Mutating a nanobody against a GntR family regulator

The target is a GntR family transcriptional regulator from Castellaniella: MTDSDSARTGLASTGLASGTRTIVHDLRNKILDGILPPNLQLLQSEIAGQYGVSRIPVREALNQLKAEGLVTFKKNRGAFVASATLDELYESFDIRIALETYALRLAVPKYTADDLKELESIIDEYDESISPRAWRDLNLRFHLALYAPCARPRLLKLIEDNVLSNDRFVRTYVSLISGKTEPQKDHHKILDACAAGDVSLAVRILEDHINATRRALLNSNQELYSVHSGF

The starting nanobody, numbered sequentially along its chain, is: QVQLQESGGGLVQAGGSLRLSCAASGSISSLSQMTWYRQAPGKQREWVATMNANGNPFYASSVEGRFTLSRDNAKNTVYLQMNSLKPEDTAVYYCNLESIPGEYWGQGTQVTVSS

Modelled complex:
Amino acid sequence: MTDSDSARTGLASTGLASGTRTIVHDLRNKILDGILPPNLQLLQSEIAGQYGVSRIPVREALNQLKAEGLVTFKKNRGAFVASATLDELYESFDIRIALETYALRLAVPKYTADDLKELESIIDEYDESISPRAWRDLNLRFHLALYAPCARPRLLKLIEDNVLSNDRFVRTYVSLISGKTEPQKDHHKILDACAAGDVSLAVRILEDHINATRRALLNSNQELYSVHSGF
Amino acid sequence: QVQLQESGGGLVQAGGSLRLSCAASGSISSLSQMTWYRQAPGKQREWVATMNANGNPFYASSVEGRFTLSRDNAKNTVYLQMNSLKPEDTAVYYCNLESIPGEYWGQGTQVTVSS
């Protein structure tokens, strides 16, 4: 829990002024939630005007977000929401499949009644949720809870890091494009296979689910703009 | 301080069309996302469509192909064109603006689709 812990808490004492920390927190959450999409230009004067502050705390906030990998600076063009190439994003799903299907294969035989109850609780909360933000957060929670019983700390860390490094692309596009219904159908099927102890079926459904998410994400970017994809 | 005003709701027969407007007063950042939600009586609020800060529209599967977002920057207004309306589209439609800083909601506009 290194880089993800710092990003999640967002309030680790760094010596930043209280006003700057507030701007960092707000911008970070909006980047992670996809409200500020990849490749969006972040003009310091506009941000300063919107928060009613000078450019100094804004510049400090953007530098902190750069250190977190959420902002990049382009020569003579200023600050932008960080992006990934299409190839990088595509490959991240290959890595997800490789790591997560192996972790699930290890986890399913080790499930306890409490593990299955936790997974079912997450699915129930997802069924009852009313917002895309809640759907995204519960989707992430469900996937990580699936693997936790594999008891492979280094593997779980690699999975978490890979998922978190690209989470905002998935959170932005899955919640907006695919909606709630299709991912939740897959989640129910995965849980049923896991509860039955059917390792091979659970792995197959998970792989198909991850691939469906990749296709939805890439198709939405191609249909709108190849340039807008920020790839 | 931003205020949002929805308009364009009303009663329409199935198969008909309406255009909702969400007009913003005050200073609006180009760094903002606008979303339409709807809530039918006795049901939970449902996401309908979003225009992100880059100007890209996204739609719920239940409305894709029938609803279209557009924006008039000169009027600080986002429109939701709703075609091929169905009785299940009956709801109060809310405009949401997520900006820096802050989040804003309109009061809602009623859309009623008769069979």

Every structure and binding outcome here comes from prediction, and none has been measured.

What happens when the nanobody takes S29N, Y59R and I100F together? Its S29 hydrogen-bonds to target E46 and touches Q50, Y59 grazes target I177, and I100 nestles among target L27, K30, I47, Q50 and Y51. Predicted affinity is much lower than for the starting design, which remains the baseline. No reliable pose emerges. Phenylalanine may fit poorly at 100, but the trial cannot separate the mutations.

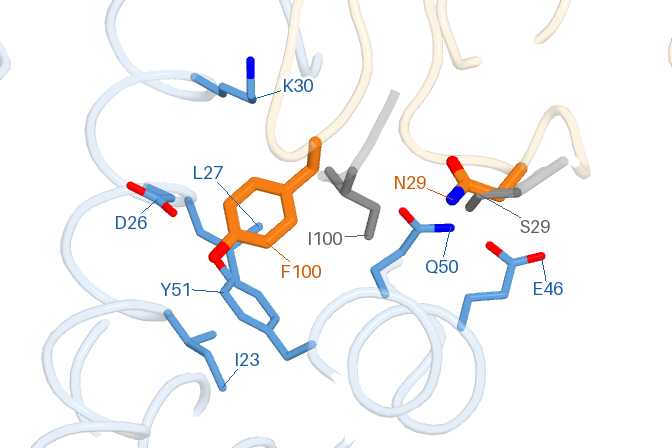
I100F and S29N near target L27, K30, E46, Q50 and Y51, with old side chains gray, new ones orange and target residues blue. Each close-up shows one of several predicted models, with close polar atoms joined by dashes; the text counts only contacts that most of the models share.

How does E98V fare, replacing a CDR3 glutamate that rests against target I35? It is predicted to impair binding. The model cannot place this variant with confidence, so a need for glutamate's length or charge is only an inference.

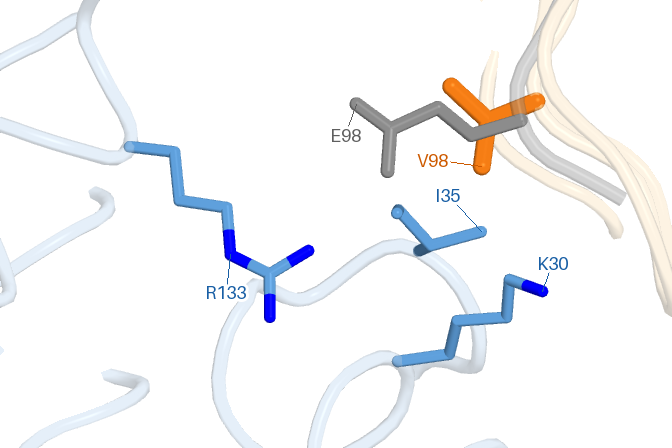
E98V beside target K30, I35 and R133.

What about A53Y in CDR2, where alanine meets target P37 and L40? The variant is expected to be a much weaker binder. It has no dependable pose, perhaps because an aromatic ring overfills a space suited to a methyl group.

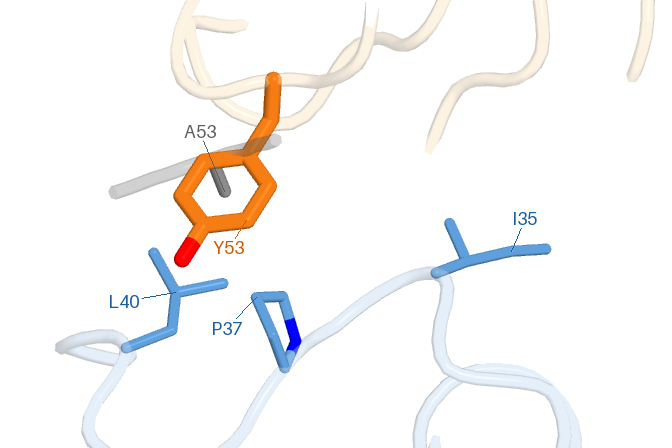
A53Y with target I35, P37 and L40.

Next door, N54 touches target P37, so what does N54L do? It is predicted to improve binding and becomes part of the baseline. Leucine keeps that contact and also reaches target L40, suggesting that a hydrocarbon side chain suits this nonpolar patch better than an amide.

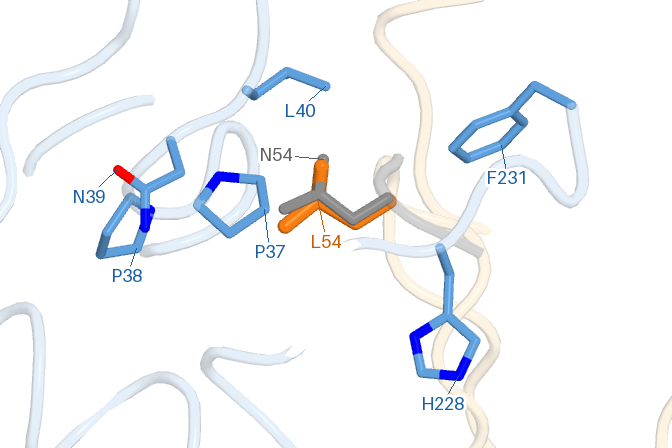
N54L by the target loop from P37 to L40.

With L54 in place, how does A53V compare with the alanine lying against target P37 and L40? Predicted affinity is lower. Valine touches the same residues, but the nanobody shifts, losing S29's hydrogen bond to target E46 and I100's contact with target K30. Together with the tyrosine result, this suggests that 53 has little spare room.

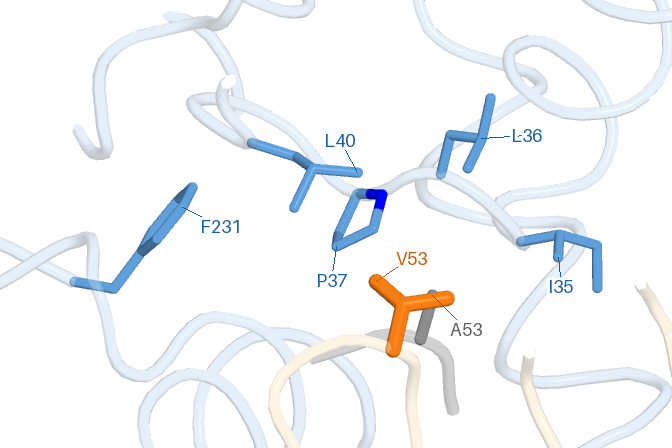
A53V near target I35, L36, P37 and L40.

What comes of combining T50E, L54V and G55P in CDR2? In the baseline, L54 covers target P37 and L40, while T50 and G55 make no lasting contact. The combination is predicted to be strongly deleterious. The shorter V54 loses target L40, and E50 and P55 find no steady partner. Lost packing, the added charge or proline's backbone constraint could each contribute.

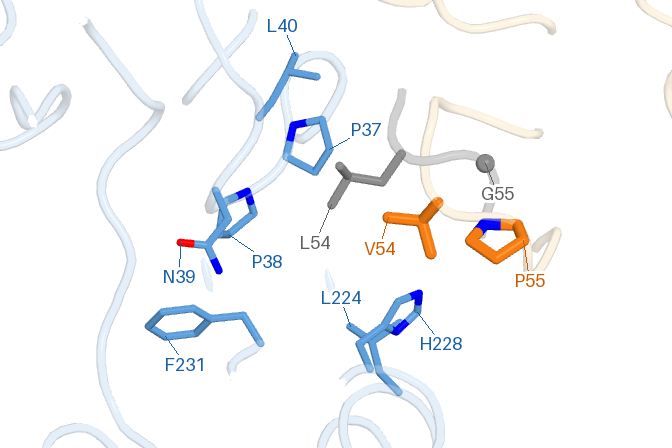
L54V and G55P alongside target P37, P38, N39 and L40.

How do L31I, L54I and P101Y act together? L31 in CDR1 contacts target L40, L42 and I47, L54 meets target P37 and L40, and P101 in CDR3 lies against target Q50 and Y51. Predicted affinity is far lower, and the binding pose is uncertain. Isoleucine branches closer to the backbone than leucine and tyrosine adds bulk, so poor fit is plausible, though no single mutation can be blamed.

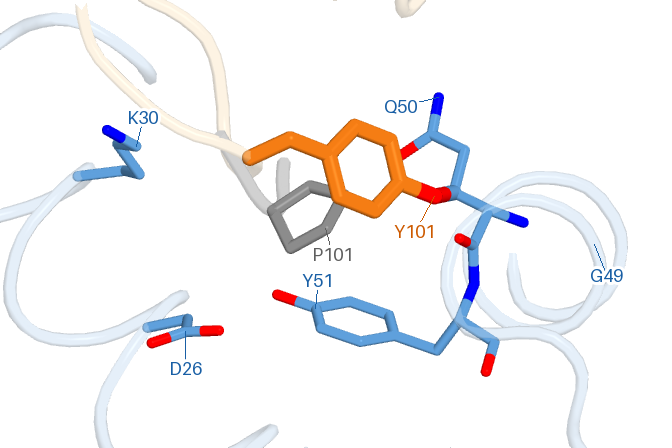
P101Y near target D26, K30, Q50 and Y51.

What if L31T, N56Y and E98M are introduced instead? L31 sits on target L40, L42 and I47, and N56 in CDR2 hydrogen-bonds to the backbone of target L224. E98 touches target I35 and, in this baseline, forms a salt bridge with target R133. The set is predicted to impair binding severely. No trustworthy pose shows why, but it may sacrifice nonpolar packing, a hydrogen bond and a charge pair at once.

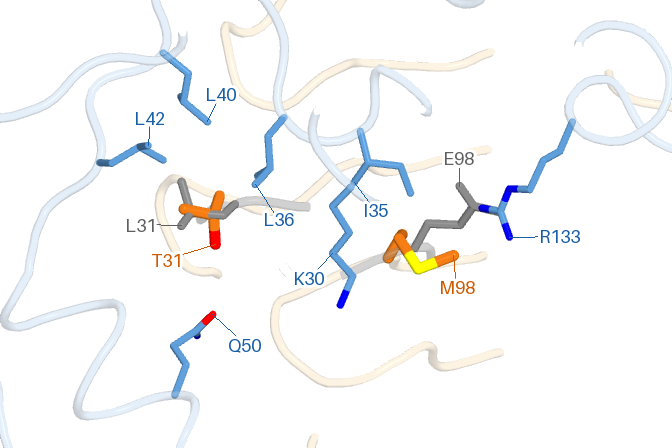
L31T and E98M among target K30, I35, L40, L42 and R133.

S99 in CDR3 hydrogen-bonds through its backbone to target K30, so what follows from S99F? A much weaker binder is expected, with no convincing placement on the target. Even a backbone contact can depend on the side chain, and the large ring may crowd or reshape the loop.

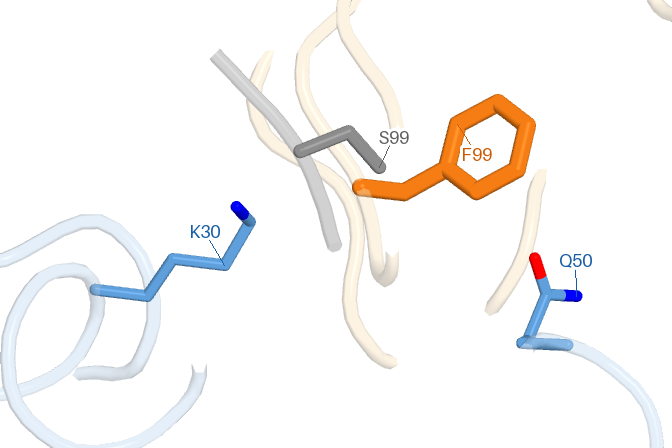
S99F with target K30 and Q50.

What does S29K do in CDR1, where serine hydrogen-bonds to target E46 and leans on Q50? It is predicted to be neutral and is not kept. Lysine loses the hydrogen bond but still touches target Q50, which gains contact with nanobody L31 and loses it with P101. The serine's bond appears dispensable.

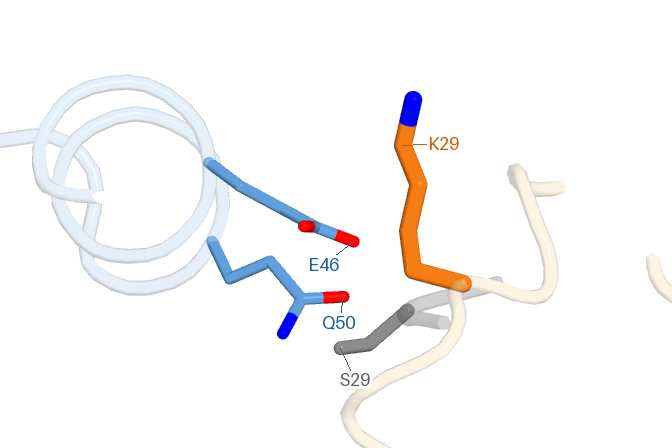
S29K beside target E46 and Q50.

And G55A, at a CDR2 glycine with no consistent target partner? Predicted affinity is essentially unchanged, so the baseline keeps glycine. Alanine finds no steady partner either, which probably explains why its methyl group matters so little.

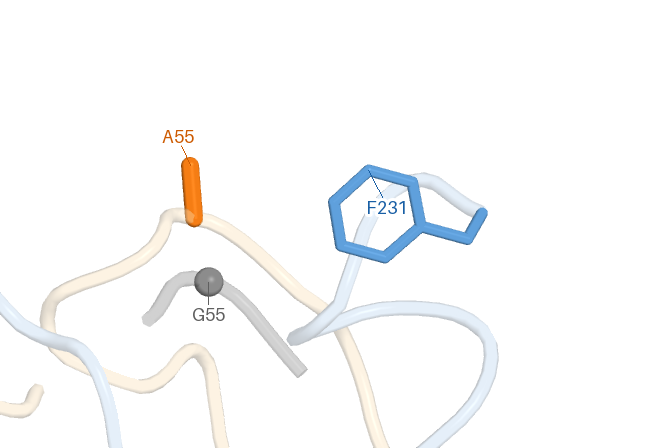
G55A shown with target F231.

How does P101I play out, replacing the proline against target Q50 and Y51? The mutation is predicted to be beneficial and is carried forward. Isoleucine keeps both contacts. Nearby, nanobody E98 gains a salt bridge with target K30, while I100 trades target K30 for L36. Removing proline's constraint may let CDR3 settle more favorably.

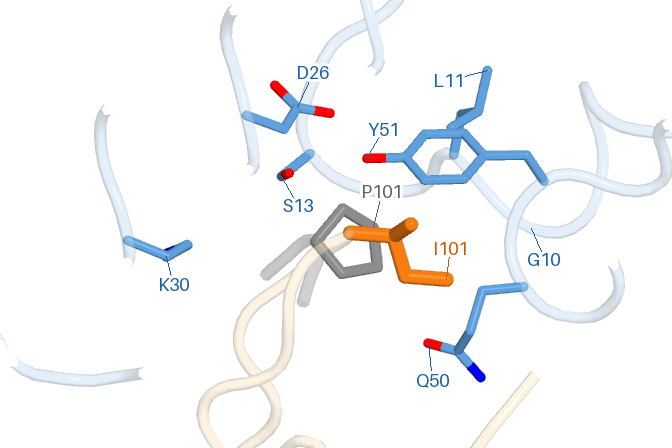
P101I near target D26, K30, Q50 and Y51.

What is the effect of adding S29I, Q33E and P57A? In CDR1, S29 hydrogen-bonds to target E46 and Q33 touches target I35, while P57 in CDR2 has no stable contact. This design is expected to be a stronger binder and becomes the baseline. E33 stays on target I35 and adds a salt bridge with R136, whereas I29 and A57 have no regular partners.

Elsewhere, nanobody I28, Y37 and R45 gain contacts with target Q50, S131 and I130, respectively. S30 loses its backbone hydrogen bond to target E46, and L31 leaves target I47. The new charge pair is a plausible cause of the gain, but Q33E is not tested alone.

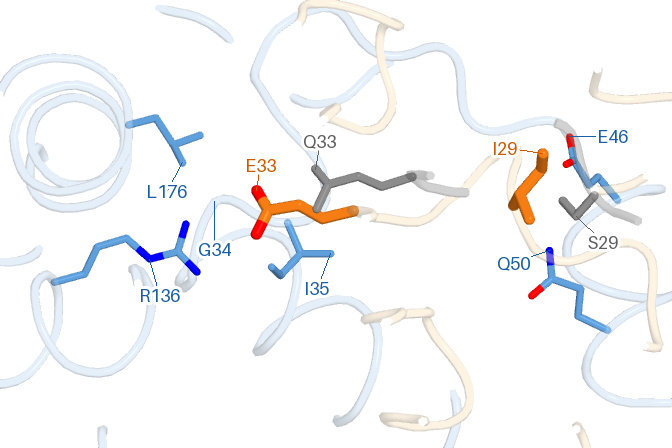
Q33E and S29I with target I35, E46, Q50 and R136.

What does L54D do to this baseline, whose leucine lies across target P37 and L40? Predicted affinity is much lower, so leucine stays. The variant yields no reliable pose, probably because burying a charged carboxylate against nonpolar residues is costly.

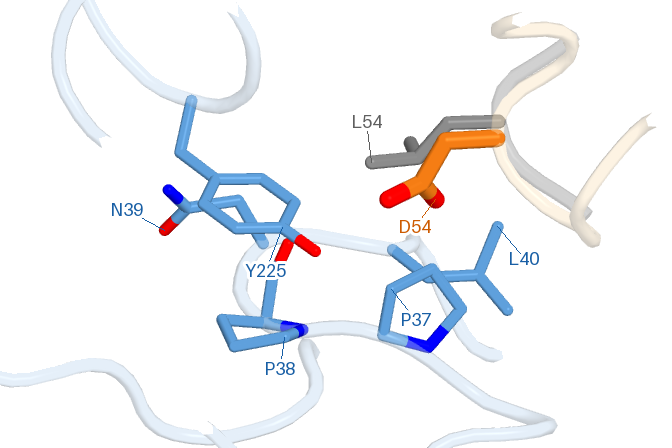
L54D, overlaid on the earlier design's pose, near target P37, P38, N39 and L40.

The best design carries S29I, Q33E, N54L, P57A and P101I. It is expected to be a much stronger binder than the starting nanobody, although its interface is modelled with only moderate confidence. Its sequence is: QVQLQESGGGLVQAGGSLRLSCAASGSIISLSEMTWYRQAPGKQREWVATMNALGNAFYASSVEGRFTLSRDNAKNTVYLQMNSLKPEDTAVYYCNLESIIGEYWGQGTQVTVSS

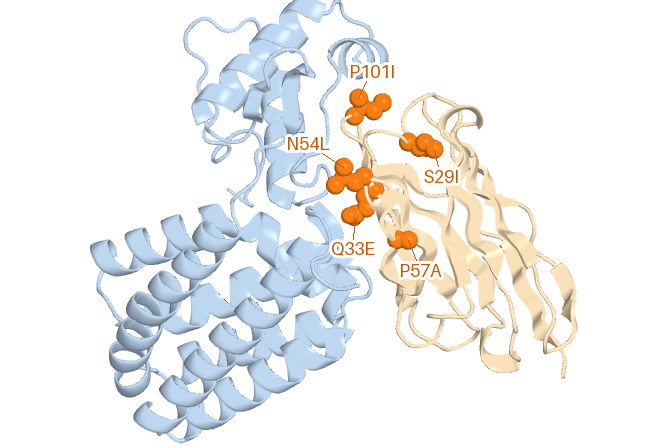
The whole final complex, with the target pale blue, the nanobody pale orange and the mutated side chains as orange spheres.

What, then, does this target want from a binder? The predictions favor aliphatic side chains on its nonpolar patches: L54 on target P37 and L40, L31 on target L36 and L40, and I100 and I101 around target Q50 and Y51. They also favor acidic residues facing its positive charges, with E33 paired to target R136, E98 to target K30 and R133, and E103 to target R133. Nanobody Y37, W47 and F58 add aromatic packing around target P132, W135, L176 and I177, though no trial tests them.

Nanobody positions 29 and 55 tolerate some change. The predictions argue for keeping 53 and 99 small, and against putting aspartate at 54 or trading the glutamate at 98 for a nonpolar residue.